# Reshaping a minibinder against an archaeal Nudix hydrolase domain

A phenylalanine on one of the target's helices stood out at this site, with side chains from two binder helices gathered around its ring. The target was an archaeal Nudix hydrolase domain-containing protein, and the binder was a helical minibinder of 75 residues.

Target sequence: MTTQQIGVKAIIQQDNKILLMKRSSKYEHLEDAWDVPGGRINFGEEPLEGLKREIQEETGLELNQVNKILDTSTVFKDNTKHIVRITYFCSVKQGTAKISNEHTNLTWIPITQLNQLNFKDFLLKKTIKNIIQISNYK

Starting binder: HSEEEIEEVLKLIRKEFEKLKKEIEDFNLLYNISMRAALQIFQKELGKPSDEDYDILQEYVSKLVEKYEEEEENQ

A model of the two together, with the target as the first chain:
Amino acid sequence: MTTQQIGVKAIIQQDNKILLMKRSSKYEHLEDAWDVPGGRINFGEEPLEGLKREIQEETGLELNQVNKILDTSTVFKDNTKHIVRITYFCSVKQGTAKISNEHTNLTWIPITQLNQLNFKDFLLKKTIKNIIQISNYK
Amino acid sequence: HSEEEIEEVLKLIRKEFEKLKKEIEDFNLLYNISMRAALQIFQKELGKPSDEDYDILQEYVSKLVEKYEEEEENQ
């Protein structure tokens, strides 16, 4: 049985920094990798509803404004699970980000330092690379 | 799964990637199709991947595409 689902990711910018999540690797030989807040939306949920919920659940922060859709892509979770991923550029209201579980670290990283980080997958790395390039020309 | 079993599957995935990179110019598309192929190969050889198996495949394929992209940019 095949499924199609929608995933949303948040590139949250505040004060020229991006909020990143670092998950500790379960495997000793796998590198730790940086990700951004996000997750799959629920059945019947608008993408922005899901984005707001995932940001709140994972960071404790409240979505303020979506500036734009940065990109969309396909991700396969297994042979039967096709996920359409929408990556949003957005801001959050005032607040302190807090860890939702013990295996995740939340860190505000300056845009100028993003190029040295190991990101979760190739698609996210490309999105971050584009953000760095745009920031350098503004 | 043993390290040996995983390594053999990664060799098959690498072989398929070498074919795909000749057919697909867009790096994001190459990544997507290579991941789907990797998951298909893994499932055929070792059964449904666990979350940890998925992380291994994701890292491996991402690095294959990253290295290939760097090589293409330097030519």

All structures were modeled, and the effects on binding are estimates that have not been tested by experiment.

That phenylalanine was the target's Phe122. The binder's second helix also lay along the target strand bearing Phe76, while its third helix reached the target's Tyr27 and Leu30. Each round made substitutions in the template, meaning the best design so far.

## Round 1: Arg36 to Ile

With Arg36 changed to Ile, predicted binding weakened. Both side chains packed from the second helix against target Phe76, but the binder's nearby Gln40 lost its hydrogen bond to target Asn79. Arginine's reach and polar tip may suit this strand better than a short, branched side chain.

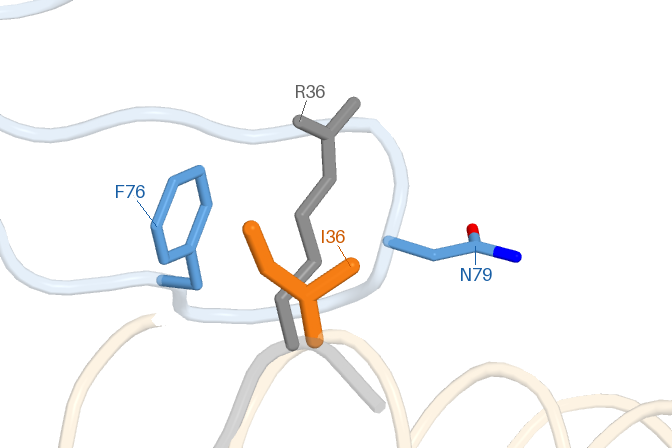
Arg36 to Ile beside Phe76 and Asn79, with the old side chain gray, the new one orange and target residues blue. Only one of the repeated predictions is pictured each time, with dashes for its possible hydrogen bonds; the text counts only contacts that most of the models share.

## Round 2: Lys48 to Arg, Glu52 to Leu, Ile56 to Phe

Engineered into the template, these substitutions loosened modeled binding. Loop residue 48 exchanged an unfavorable approach to target Lys81 for a salt bridge with target Asp78. On the third helix, Leu52 and Phe56 kept their predecessors' partners among the target's Lys26, Tyr27 and Leu30. Losses elsewhere, including binder Lys63's salt bridge to target Glu31, may have outweighed the gain.

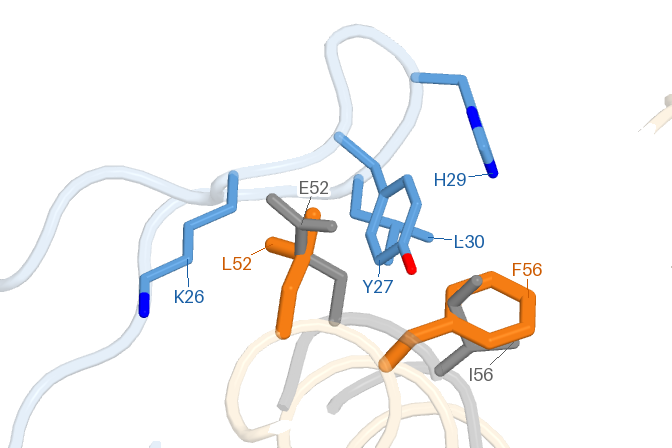
Ile56 to Phe and Glu52 to Leu near target Lys26, Tyr27, His29 and Leu30.

## Round 3: Glu73 to Ile

Against the template, the Glu73 to Ile variant tied on predicted affinity. Near the end of the third helix, the glutamate had only grazed target Lys129, and isoleucine found no lasting partner. The position apparently contributed little.

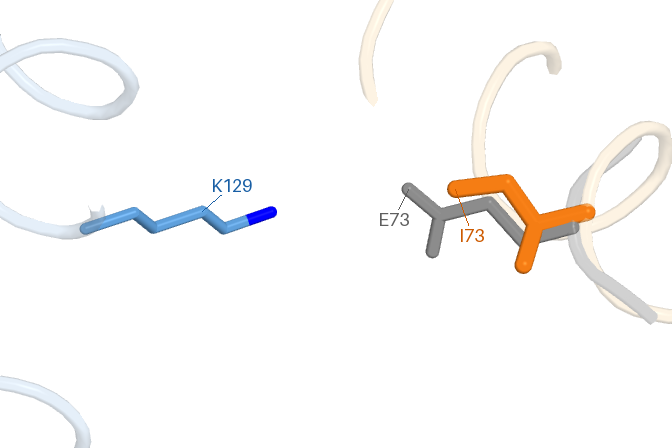
Glu73 to Ile near target Lys129.

## Round 4: Ile56 to Leu

With Ile56 changed to Leu, computed binding held steady. Leucine covered target Tyr27 and Leu30 as its isomer had, and binder Asp53 gained a hydrogen bond to that tyrosine. The patch seemed indifferent to where the side chain branched. The starting design remained the template.

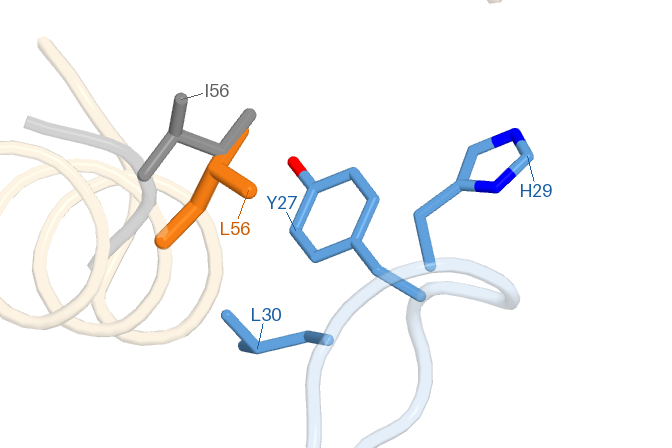
Ile56 to Leu beside target Tyr27, His29 and Leu30.

## Round 5: Arg36 to Lys, Leu39 to Arg, Glu59 to Asp

Introduced together, these substitutions loosened predicted binding. On the second helix, Lys36 and Arg39 both gave up packing on target Phe76, although Arg39 still met target Asp78. On the third, Asp59 stayed against target Leu30 but lost a hydrogen bond to the backbone of target Glu31. Uncovering Phe76 was a plausible cost, though no substitution was isolated.

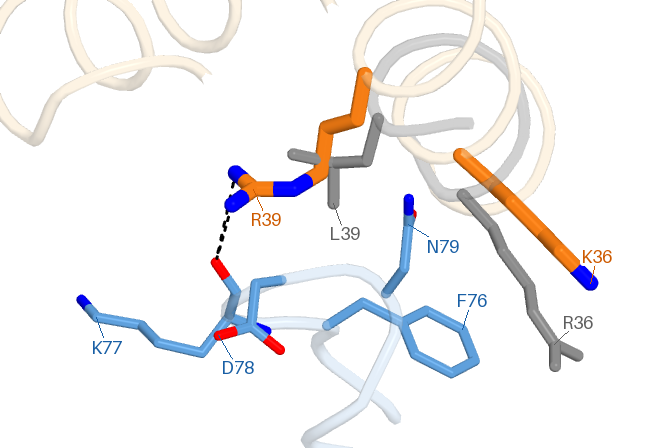
Leu39 to Arg and Arg36 to Lys along target residues Phe76 to Asn79.

## Round 6: Phe27 to Asn

The Phe27 to Asn variant matched the template on modeled affinity. From the second helix, asparagine still packed against target Phe122. An aromatic ring appeared dispensable here, perhaps because the binder's Tyr31 and Val65 also covered that residue. The template kept its phenylalanine.

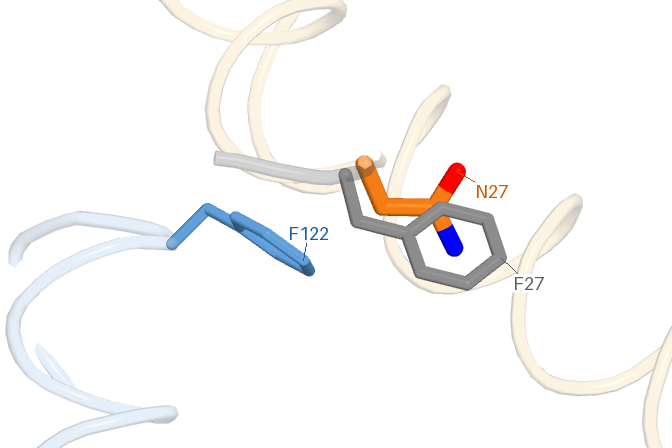
Phe27 to Asn against target Phe122.

## Round 7: Asn28 to Ile, Ile56 to Val, Glu59 to Phe

With these substitutions, predicted binding improved, and the variant became the template. On the second helix, Ile28 gave target Leu123 a nonpolar partner in place of an amide. Val56 kept target Tyr27 but released Leu30.

Glu59 had hydrogen-bonded to the backbone of target Glu31 while sitting close to its negative charge. Phe59 instead spread across the target's His29, Leu30, Ala33 and Lys120. Broader packing and relief of repulsion probably helped, but the credit belonged to the set.

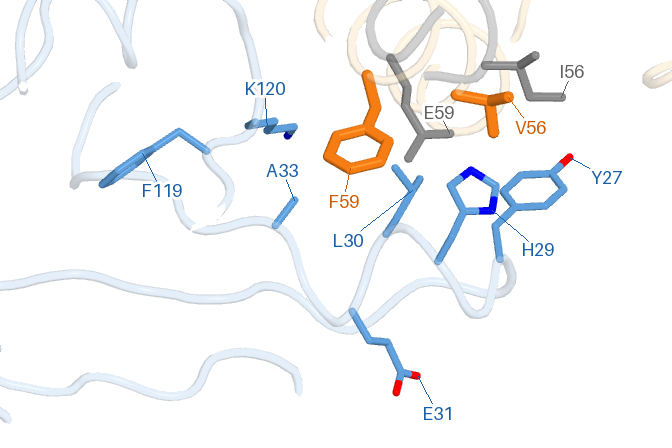
Glu59 to Phe and Ile56 to Val among target Tyr27, His29, Leu30, Glu31, Ala33 and Lys120.

## Round 8: Ser2 to Thr, Glu66 to Asp, Glu72 to Val

Built into the template, these substitutions preserved computed binding. Positions 2 and 72, near the binder's ends, had no consistent target partners before or after. On the third helix, the shorter Asp66 no longer reached target Phe122 but retained the salt bridge to target Lys125, which may have been enough.

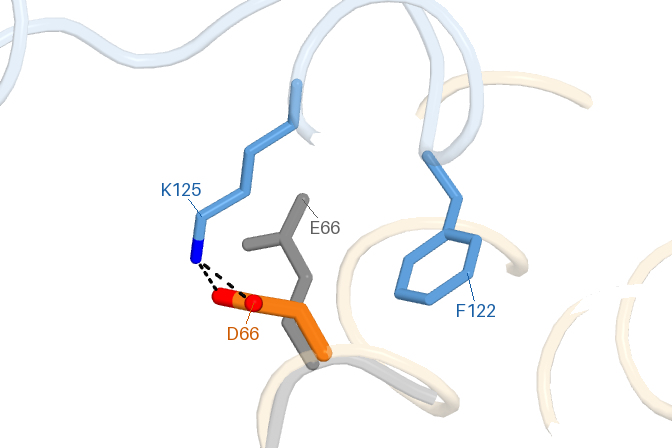
Glu66 to Asp beside target Phe122 and Lys125.

## Round 9: Met35 to Tyr

Against the template, the Met35 to Tyr variant lost heavily on predicted affinity. The methionine, on the second helix, had only brushed target Phe76. The variant could not be placed reliably on the target, leaving no contacts to interpret. A rigid ring may have been too bulky for that space.

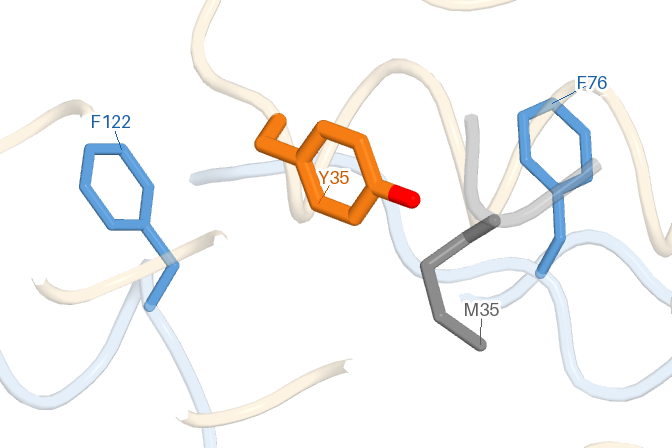
Met35 to Tyr, overlaid on the earlier design's pose near target Phe76 and Phe122.

## Round 10: Leu39 to Met, Tyr54 to Lys, Glu69 to Leu

With these substitutions, modeled binding weakened sharply. Met39 kept target Lys77 but left Phe76 and Asp78. On the third helix, Tyr54 had packed on target Phe76 and Lys77 and hydrogen-bonded to the Phe76 backbone; Lys54 traded all that for a salt bridge with target Asp78. Leu69 stayed on target Phe122 but could not pair with target Lys126 and Lys129. One new charge pair seemed poor compensation for these combined losses.

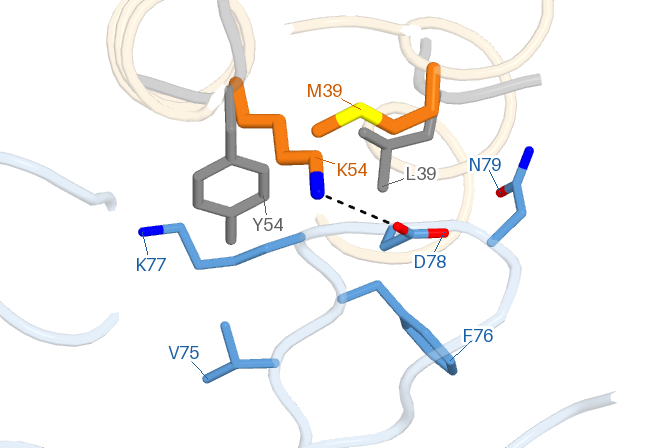
Tyr54 to Lys and Leu39 to Met along target residues Val75 to Asn79.

## Round 11: Ile28 to Ala, Leu39 to Asn, Phe59 to Leu

Engineered into the template, this set loosened predicted binding. Ala28 scarcely reached target Leu123, and Leu59 made only glancing contacts where the ring had packed broadly. Asn39 hydrogen-bonded to the target backbone at Phe76 and Asp78 but stopped packing on Phe76 and Lys77. The new bonds apparently could not replace the lost nonpolar surface.

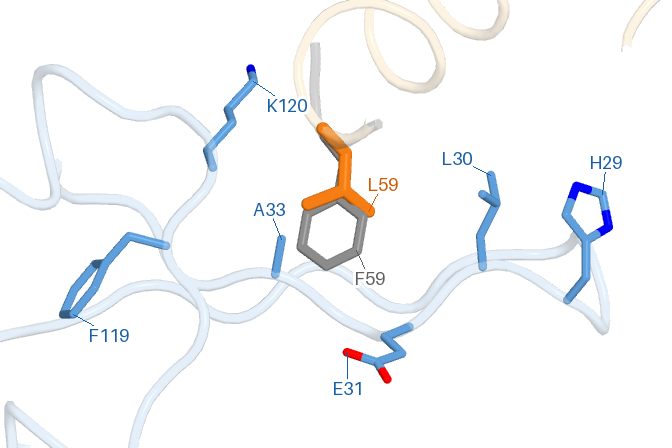
Phe59 to Leu near target His29, Leu30, Glu31, Ala33, Phe119 and Lys120.

## Round 12: Gln40 to Glu

Against the template, the Gln40 to Glu variant won on predicted affinity and was carried forward. On the second helix, glutamine had packed against target Asn79, which glutamate only skimmed. Elsewhere, binder Glu52 gained packing on target Tyr27, and binder Lys48 no longer approached target Lys81. The local contacts did not explain the gain, though added negative charge may suit this lysine-rich site.

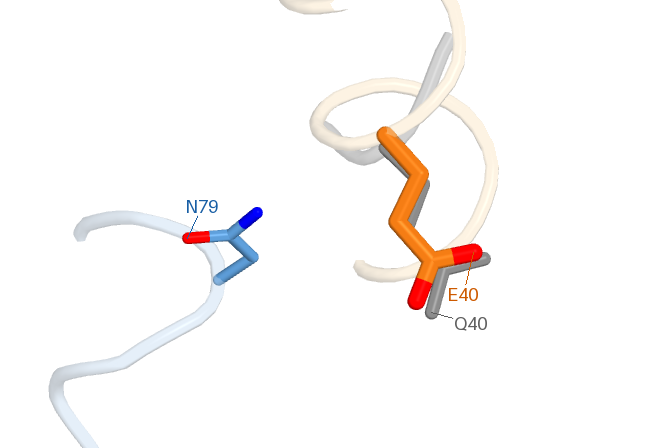
Gln40 to Glu beside target Asn79.

## Round 13: Glu3 to Ile, Glu7 to Val, Phe59 to Leu

With these substitutions, computed binding weakened. On the first helix, Glu3 had packed on target His29 and Glu7 had grazed it; neither replacement held a contact. Phe59 had rested on the target's Glu31, Ala33 and Asn118 in this template, whereas leucine touched the area only lightly. As in round 11, the smaller side chain was a likely but unisolated cause.

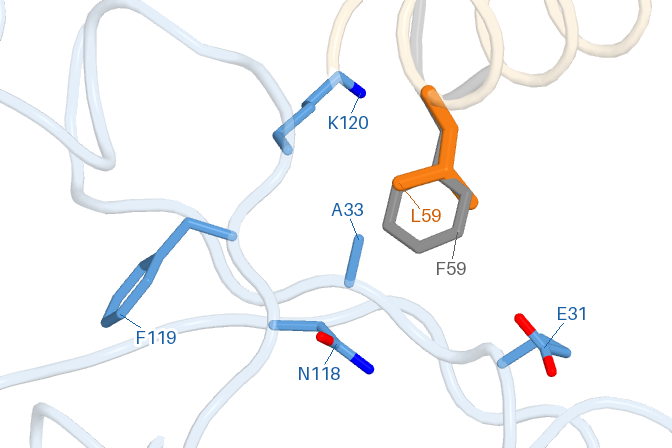
Phe59 to Leu near target Glu31, Ala33, Asn118, Phe119 and Lys120.

## Round 14: Phe59 to Asp

Placed alone in the template, Phe59 to Asp greatly loosened predicted binding, and no dependable pose emerged. Aspartate removed the ring and presumably returned a negative charge to the vicinity of target Glu31. Together with the leucine variants, this suggested that the position favored a large, uncharged side chain.

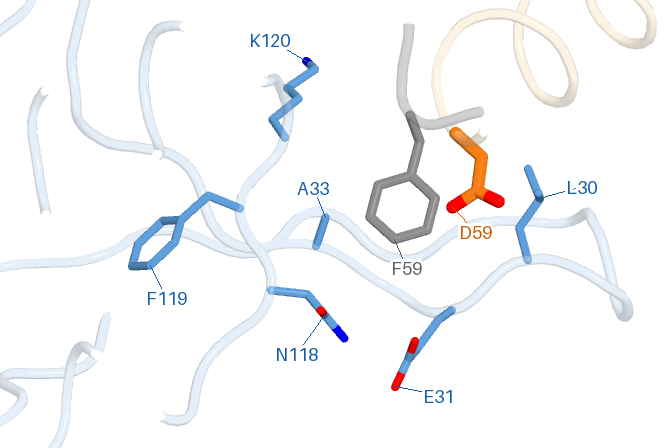
Phe59 to Asp, overlaid on the earlier design's pose near target Leu30, Glu31, Ala33, Asn118 and Lys120.

## Round 15: His1 to Pro, Gln43 to Lys, Ser62 to Thr

This variant beat the template on modeled affinity and replaced it. The terminal Pro1 just brushed target Tyr27, while position 43 on the second helix stayed clear of the target. On the third helix, Thr62 kept serine's packing on target Asp121 and Phe122 and its hydrogen bond to the Phe122 backbone, adding another to the backbone of target Lys120. Its methyl group may have steadied the hydroxyl, although threonine was never tried alone.

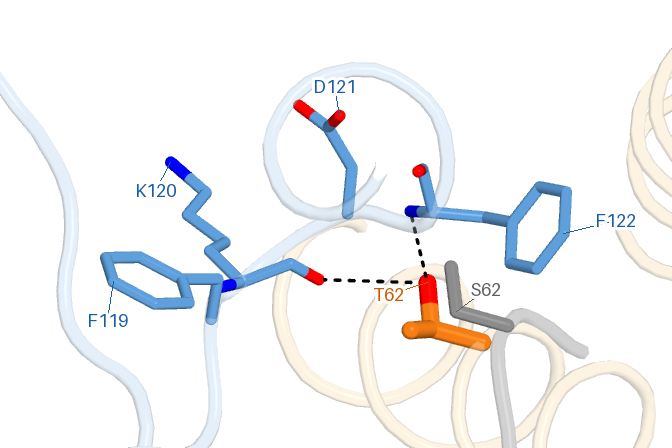
Ser62 to Thr beside target Phe119, Lys120, Asp121 and Phe122.

## Round 16: Asn32 to Gln, Leu39 to Ile, Asp51 to Glu

With these substitutions, predicted binding held steady, so the template stood. Gln32, on the second helix, preserved the hydrogen bond to the backbone of target Thr74. Ile39 kept target Asp78 but lost Phe76. On the third helix, Glu51 retained the salt bridge to target Lys77 and added one to target Arg40, possibly offsetting that loss.

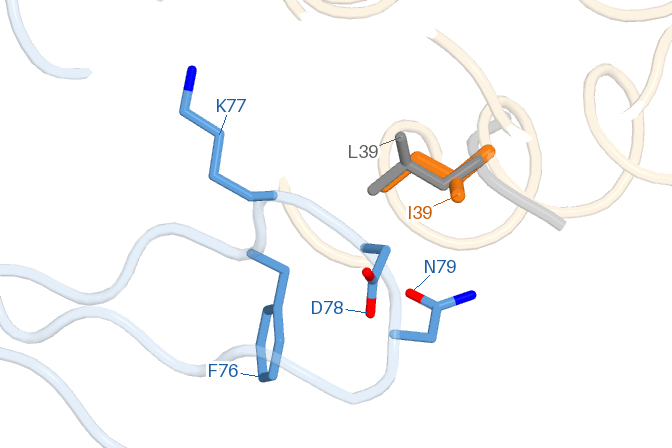
Leu39 to Ile along target residues Phe76 to Asn79.

## What this target wants from a binder

The best design came from round 15 and was predicted to bind far better than the start, with a confidently modeled interface. It carried Pro1, Ile28, Glu40, Lys43, Val56, Phe59 and Thr62.

Final binder: PSEEEIEEVLKLIRKEFEKLKKEIEDFILLYNISMRAALEIFKKELGKPSDEDYDVLQFYVTKLVEKYEEEEENQ

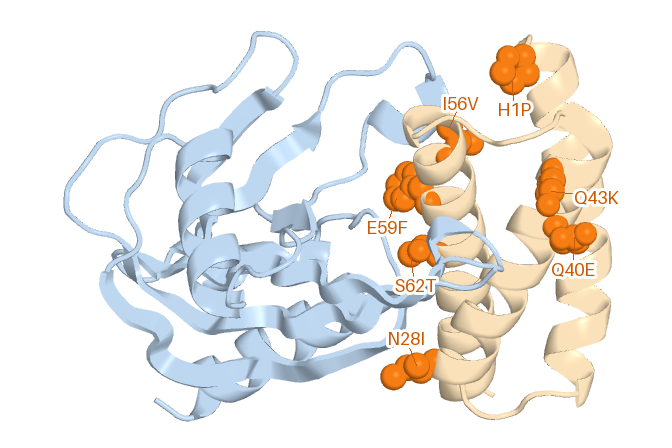
The final complex, with the target pale blue, the binder pale orange and side chains that differ from the start as orange spheres.

The predictions favored an aromatic ring at binder position 59, filling the space between the target's Leu30, Ala33 and Lys120, with a moderately sized aliphatic residue at 56 against target Tyr27. Around target Phe122 and Leu123, the favored design had nonpolar packing from Ile28 and Tyr31, a small hydroxyl side chain at 62 to bond with the backbone, and acidic residues at 66 and 69 near the target's lysines.

Along the target's Phe76 strand, the models favored keeping Arg36, Leu39 and Tyr54 for packing and hydrogen bonding, with glutamate at 40. Positions 27 and 73 tolerated the changes tried. The predictions argued against tyrosine at 35, a smaller or acidic residue at 59, and trading established packing for an isolated salt bridge or hydrogen bond.